# Editing an antibody against an anti-sigma factor antagonist

The target is the anti-sigma B factor antagonist, or stage II sporulation protein AA, from Nonomuraea solani: MVLDLGGLTFMDSTGLHVLLRVHGDVRRQGSFLHLAAVRDLPARLLQITEVWDALNIHPSTEAAITTLLDTQALIPRPRRLA

The starting antibody Fv, numbered sequentially along each chain, is: VH: QVQLQESGPGLVKPSETLSLTCTVSGYSITSGYRWNWIRQPFGKGLEWMGYINSRGNTDFNPSLKNRVTISRDTSKNQFSLKLSSVTAADTAVYYCARIELVGALGYWGQGTTVTVSS VL: DIQMTQSPSSLSASVGDRVTITCRASQDIDHFLNWYQQKPGKAPKLLIYYTEFLESGVPSRFSGSGSGTDYTFTISSLQPEDIATYFCQQTGGSTSTFGGGTKLEIK

Structure prediction before any mutation:
Amino acid sequence: MVLDLGGLTFMDSTGLHVLLRVHGDVRRQGSFLHLAAVRDLPARLLQITEVWDALNIHPSTEAAITTLLDTQALIPRPRRLA
Amino acid sequence: QVQLQESGPGLVKPSETLSLTCTVSGYSITSGYRWNWIRQPFGKGLEWMGYINSRGNTDFNPSLKNRVTISRDTSKNQFSLKLSSVTAADTAVYYCARIELVGALGYWGQGTTVTVSS
Amino acid sequence: DIQMTQSPSSLSASVGDRVTITCRASQDIDHFLNWYQQKPGKAPKLLIYYTEFLESGVPSRFSGSGSGTDYTFTISSLQPEDIATYFCQQTGGSTSTFGGGTKLEIK
Repeated sequence: MVLDLGGLTFMDSTGLHVLLRVHGDVRRQGSFLHLAAVRDLPARLLQITEVWDALNIHPSTEAAITTLLDTQALIPRPRRLA
Repeated sequence: QVQLQESGPGLVKPSETLSLTCTVSGYSITSGYRWNWIRQPFGKGLEWMGYINSRGNTDFNPSLKNRVTISRDTSKNQFSLKLSSVTAADTAVYYCARIELVGALGYWGQGTTVTVSS
Repeated sequence: DIQMTQSPSSLSASVGDRVTITCRASQDIDHFLNWYQQKPGKAPKLLIYYTEFLESGVPSRFSGSGSGTDYTFTISSLQPEDIATYFCQQTGGSTSTFGGGTKLEIK
């Protein structure tokens, strides 16, 4: 899941709680949460609360998608599924 | 995948310096997270001692004041604890651990016992 | 620094019982509270982070709740493998501190 936070100028403990809920739900589904375009004040909250390194943070949605595709390229794919 | 392992002498004389090393595999200590030392006296609770982060910055439990130093060797992917002027009260199991998020310690070493004895 | 008062210090219960352990902080910690299980001779294992979120692989019989200064850890139906000491940890202050622990035994 990729979330673009470019429109989010502020985050408080309620926003952090929602983000941690989504993180847990995505992980239970066998996937990872990716965040894009995190602004200065939300970024500082995520850094102070030590959430920053636990999430996959990208400068833009395009960068997040590129990283996902590059990671998939390092994993061999069965030829028969093509 | 990520593994932490403590190493160092199990016996230290009073007034000397306790020195331990944590070897990390499966993740580079310069890539993120805070890398912590925690201790537990036998039959007692846990005490956070301090951390070193991915940039090399440190912070320490003020109850231990100026006795604690945490450093790293990035070429070996290791971080180390020094505790000066030890007494019998410093006898404990020592753990290294990584904070995952919100201060929660998700990866722990196996622990190493250090005894301070004459 | 923030003092953590954990109760009870020991608890004896039967398989299938609901078990409740509490932690009280000396000041508001705004949900920055984690719960650990420790078996003899082992490192602590993270069970719950940020009051209520289960760590990966932790059984759903474990849960957490609370706010402000008062936090609760619950095992909905005690199992034999849950014999351990349980600790809370606050991370809302500048220095992280742990509760004194609760030794849990099976009757």

Every structure and outcome here is a computed prediction, plausible but untested by experiment.

## Light CDR-L2 and the base of heavy CDR-H3

The first trial makes light E52→D, and predicted affinity is lower. The original glutamate rests against target H17, hydrogen-bonds to it and forms a salt bridge with target R21. Aspartate carries the same charge but is a carbon shorter, so it may lack the reach. That is only a guess, since the edited antibody cannot be placed reliably on the target. The starting design remains the baseline, the best so far and the one that gets edited next.

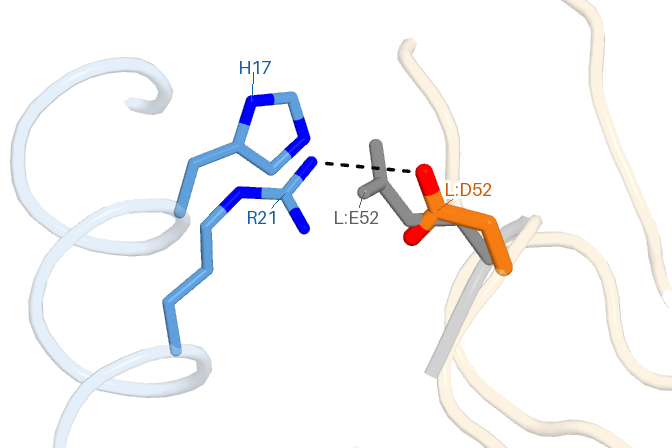
Light E52→D beside target H17 and R21, with the old side chain gray, the new one orange and target residues blue. The close-ups each come from a single predicted structure, whose polar contacts are dashed; only those that persist from model to model count as bonds in the text.

Heavy I99→V + light F53→I gives higher predicted affinity and becomes the baseline. Heavy V99 lies against target E50, as the isoleucine did. Light I53 gives up the phenylalanine's contact with target H17 but keeps L20 and R21. A branched aliphatic group may suit that leucine and the arginine's hydrocarbon stem, though either edit could account for the gain.

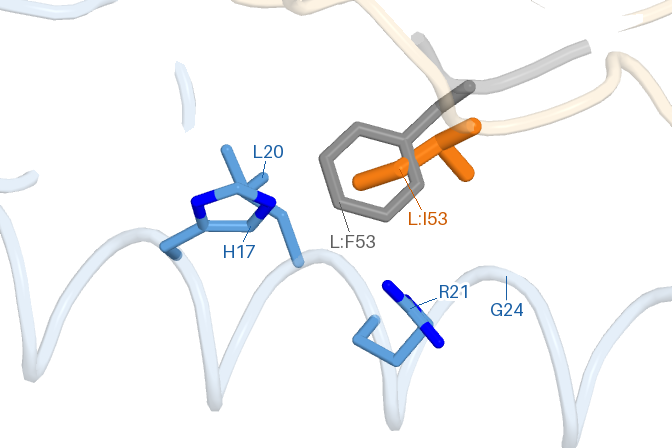
Light F53→I with target H17, L20, R21 and G24.

With heavy S54→Y + heavy V99→D, predicted affinity is lower. The serine has no stable contact, and its replacement only grazes target D53. The aspartate puts a negative charge beside target E50, where valine offers neutral packing, so repulsion is a plausible cost. Elsewhere, heavy Y33 loses target A54 while light F32 picks up target L16. Neither edit is kept.

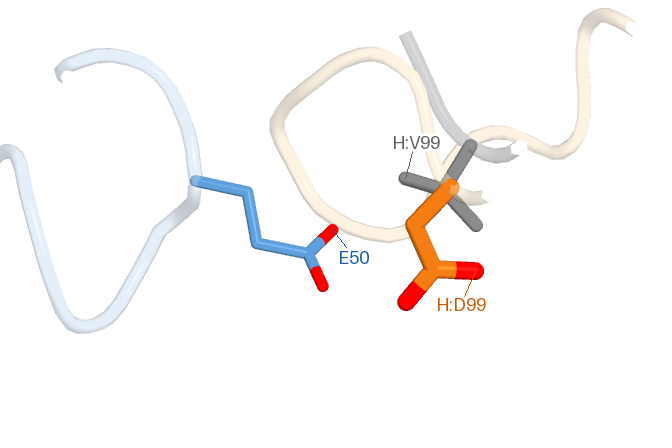
Heavy V99→D next to target E50.

Light I53→V also lowers predicted affinity. Isoleucine spans target L20 and R21, whereas valine reaches only L20. Light F32 again gains target L16, apparently without making up the difference. The isoleucine stays, and its extra carbon seems useful against the arginine.

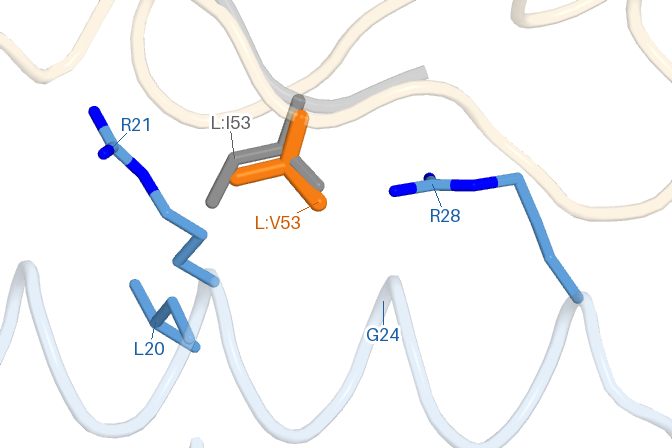
Light I53→V with target L20, R21, G24 and R28.

## Around target L20, H23 and A54

The next trial, heavy G32→K + heavy L101→Y, comes out much lower in predicted affinity. Where glycine only brushes target D53, lysine lies against it and hydrogen-bonds to the backbone of target D53 and L55. However, neighboring heavy Y33 loses its own packing and hydrogen bonds with D53. Heavy Y101 keeps target A54 but trades hydrophobic V51 for H23. Either edit could be responsible, and both illustrate that new contacts can come at the expense of old ones.

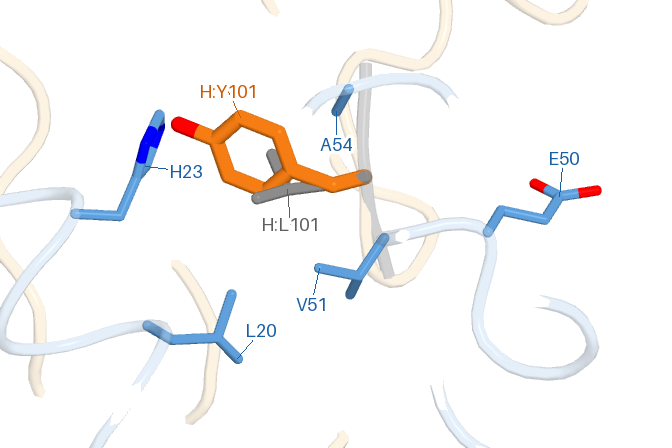
Heavy L101→Y among target L20, H23, E50, V51 and A54.

For heavy L101→W + heavy G103→N, predicted affinity is far lower. In the baseline, the leucine sits against target V51 and A54, and the glycine's backbone hydrogen-bonds to target E50. Tryptophan may be too bulky, or asparagine may restrict a loop shape that glycine allows. No dependable complex emerges to distinguish these ideas.

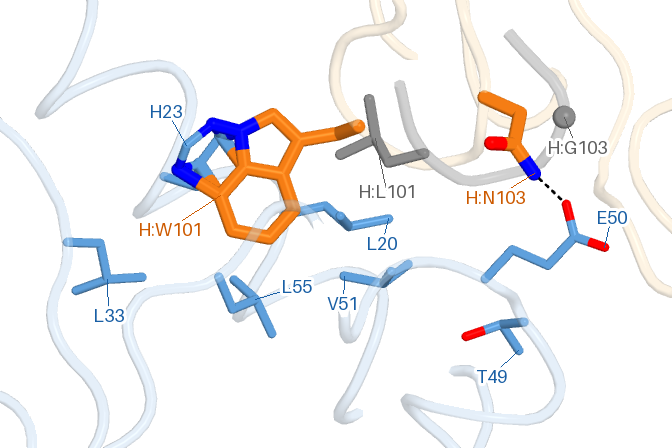
Heavy L101→W + heavy G103→N with target L20, H23, L33, T49, E50, V51 and L55.

Light Y49→K, a framework edit, sharply lowers predicted affinity. The tyrosine only skims target L20, H23 and G24, and the lysine variant has no trustworthy binding geometry, so contacts do not explain the size of the loss. The ring may support the nearby binding loops. The baseline still carries just heavy V99 and light I53 as changes.

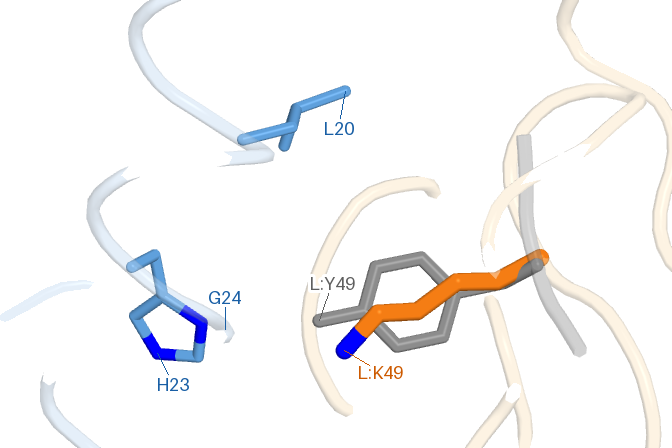
Light Y49→K near target L20, H23 and G24.

## The second loop of each chain

Heavy Y51→K raises predicted affinity and joins the baseline. The tyrosine, in CDR-H2, makes no lasting contact with the target, while lysine forms a salt bridge with target E50. Its long, flexible side chain can bring a positive charge to that acid. Because this edit comes alone, the gain belongs to it, and the salt bridge is the likely reason.

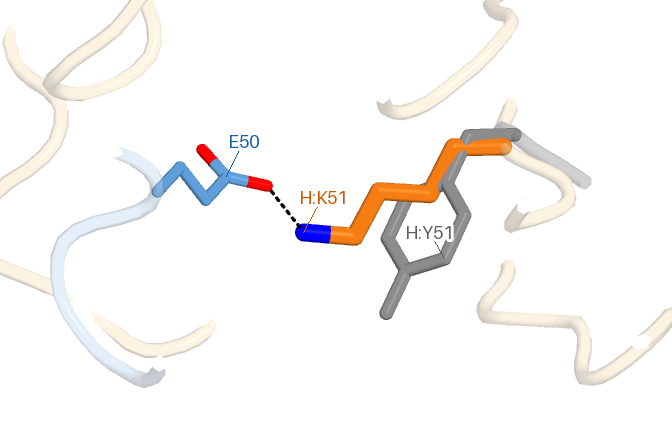
Heavy Y51→K with target E50.

After heavy V102→L + light E52→D, predicted affinity is much lower. In the baseline, heavy V102 touches target L20 and shares a backbone hydrogen bond with target T49, while light E52 engages target H17 and R21. The variant's placement is too uncertain to read new contacts. Light D52 was already unfavorable alone, so the leucine's share of the loss is unknown.

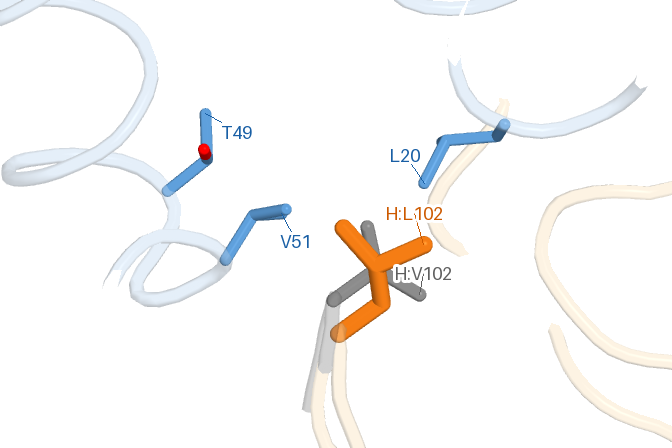
Heavy V102→L beside target L20, T49 and V51.

Light I53→V + light L54→S leaves predicted affinity lower. Serine preserves the hydrogen bond from light position 54 to target R28, which makes sense because it comes from the binder's backbone. Valine once more lets go of target R21, and heavy V102 loses target L20. Given its earlier result, the valine could explain the drop without help from the serine. The baseline is unchanged.

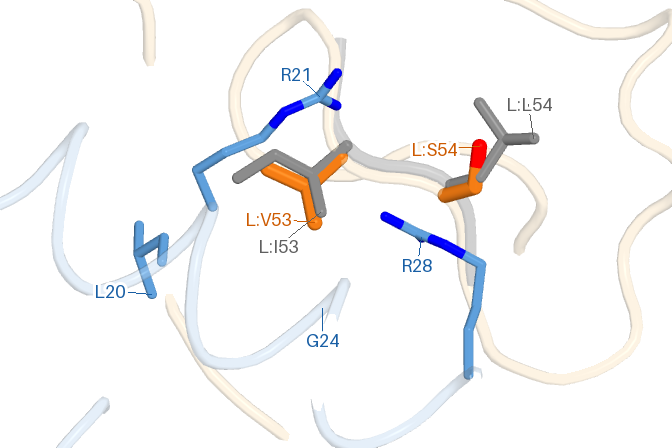
Light I53→V + light L54→S with target L20, R21, G24 and R28.

## Heavy CDR-H1 and CDR-H3 around target E50

Heavy R34→Y + heavy L101→I brings higher predicted affinity, and both edits carry forward. Heavy Y34 still leans on target E50 but lacks the arginine's salt bridge, a role heavy K51 also fills. Heavy I101 keeps target V51 and A54 and adds L20 and H23. Isoleucine is the same size as leucine but branches closer to the backbone, a shape that may fit this largely hydrophobic patch better.

The loop's hydrogen bonds change too. Heavy V102 switches its backbone partner from target T49 to E50, and heavy G103 loses its bond to E50. This trial cannot divide the credit between the edits.

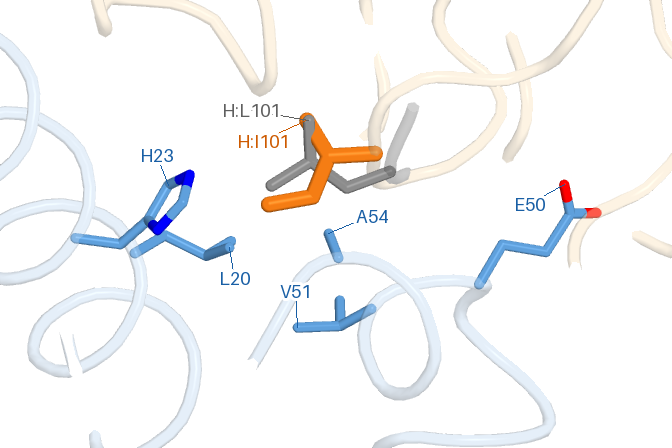
Heavy L101→I among target L20, H23, E50, V51 and A54.

With heavy Y34→R + light F32→H, predicted affinity is about the same, and the baseline stands. Arginine restores its salt bridge with target E50. The smaller, more polar histidine keeps target T49 but loses the phenylalanine's contact with target L16. These effects may cancel, or both may be small. If they are small, heavy I101 is the likelier source of the preceding gain.

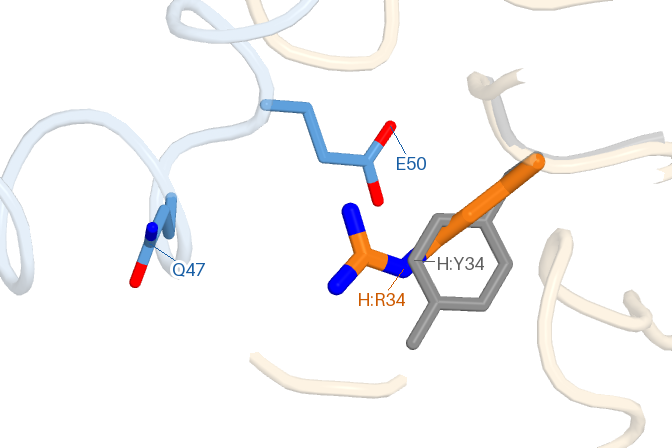
Heavy Y34→R near target Q47 and E50.

Heavy Y34→F + heavy E100→A leaves predicted affinity essentially unchanged and is not adopted. Phenylalanine meets target E50 as tyrosine does, and heavy position 100 stays at the fringe of target A54 with either side chain. Neither the tyrosine's hydroxyl nor the glutamate's charge appears essential.

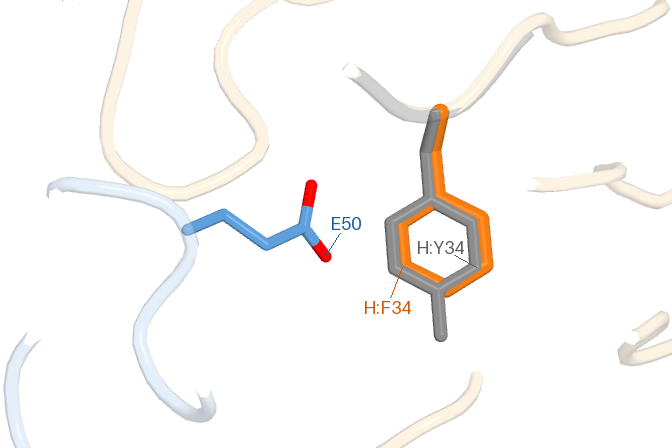
Heavy Y34→F beside target E50.

Heavy V99→A + heavy I101→F sends predicted affinity far lower. Alanine, like valine in this baseline, has only glancing contact with target E50. Phenylalanine retains target H23, V51 and A54 but loses L20. Heavy V102 also loses target L20 and regains its backbone bond to target T49. The ring may push the loop out of position, or the alanine may leave its base poorly supported. Both edits are dropped.

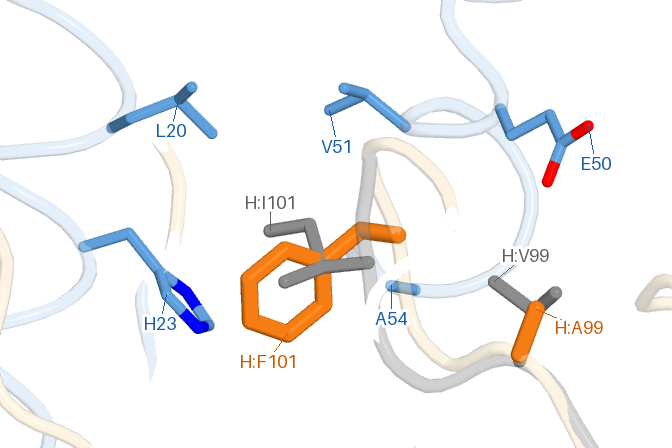
Heavy V99→A + heavy I101→F with target L20, H23, E50, V51 and A54.

Heavy V99→D, this time alone, gives much lower predicted affinity. Valine's faint contact with target E50 gives way to an aspartate with no consistent partner. Heavy Y33 exchanges its packing and existing hydrogen bonds with target D53 for a backbone-to-backbone bond. Heavy Y34 now touches D53 and heavy R55 forms a salt bridge with it, evidently without compensating. Together with the earlier aspartate trial at this position, this suggests that a negative charge near target E50 is poorly tolerated and disturbs neighboring contacts.

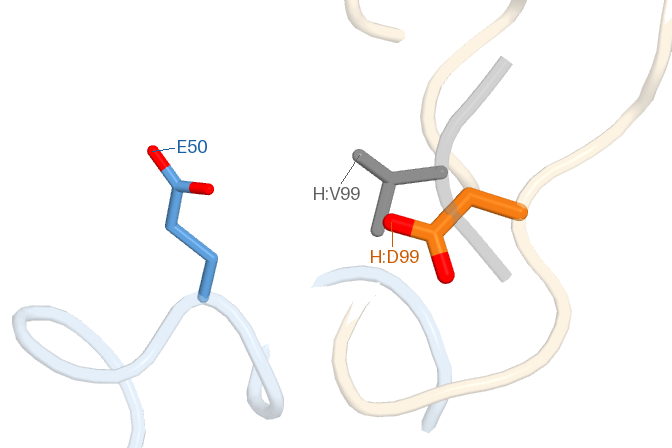
Heavy V99→D with target E50.

## What this target wants from a binder

The best design combines heavy R34→Y + heavy Y51→K + heavy I99→V + heavy L101→I + light F53→I. Its predicted affinity is much higher than the starting design's, and its interface is modelled with confidence.

Its sequence is: VH: QVQLQESGPGLVKPSETLSLTCTVSGYSITSGYYWNWIRQPFGKGLEWMGKINSRGNTDFNPSLKNRVTISRDTSKNQFSLKLSSVTAADTAVYYCARVEIVGALGYWGQGTTVTVSS VL: DIQMTQSPSSLSASVGDRVTITCRASQDIDHFLNWYQQKPGKAPKLLIYYTEILESGVPSRFSGSGSGTDYTFTISSLQPEDIATYFCQQTGGSTSTFGGGTKLEIK

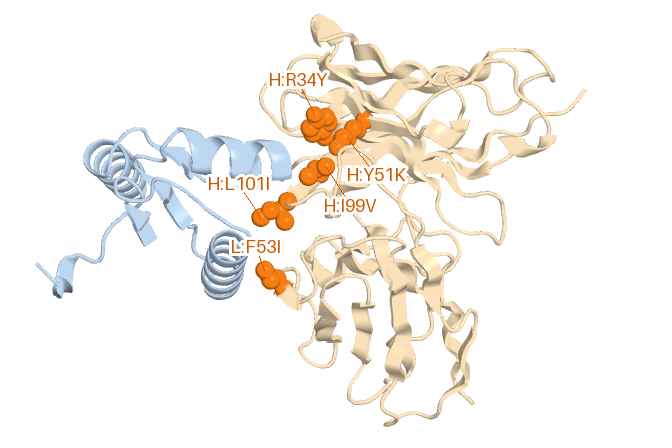
The whole final complex, with the target pale blue, the binder pale orange and side chains that differ from the start as orange spheres.

The predictions favor branched aliphatic side chains around target L20. Heavy I101 spans target L20, H23, V51 and A54, heavy V102 adds packing and a backbone bond, and light I53 reaches across to target R21. Alongside them, light F32 and Y50 lay aromatic rings against target L16.

The favored polar partners are lysine at heavy 51 for target E50 and glutamate at light 52 for target H17 and R21. Heavy Y33 hydrogen-bonds to target D53 and light D30 to target S13, although no trial edits either. Heavy 34 seems permissive, with tyrosine, phenylalanine and arginine all appearing in designs of similar predicted affinity.

The predictions argue against shortening light 52 or 53, putting aspartate in place of heavy V99, or replacing light Y49 with lysine. Aromatic rings at heavy 101 also look risky: every design carrying one has much lower predicted affinity, though each includes a second edit that could share the blame.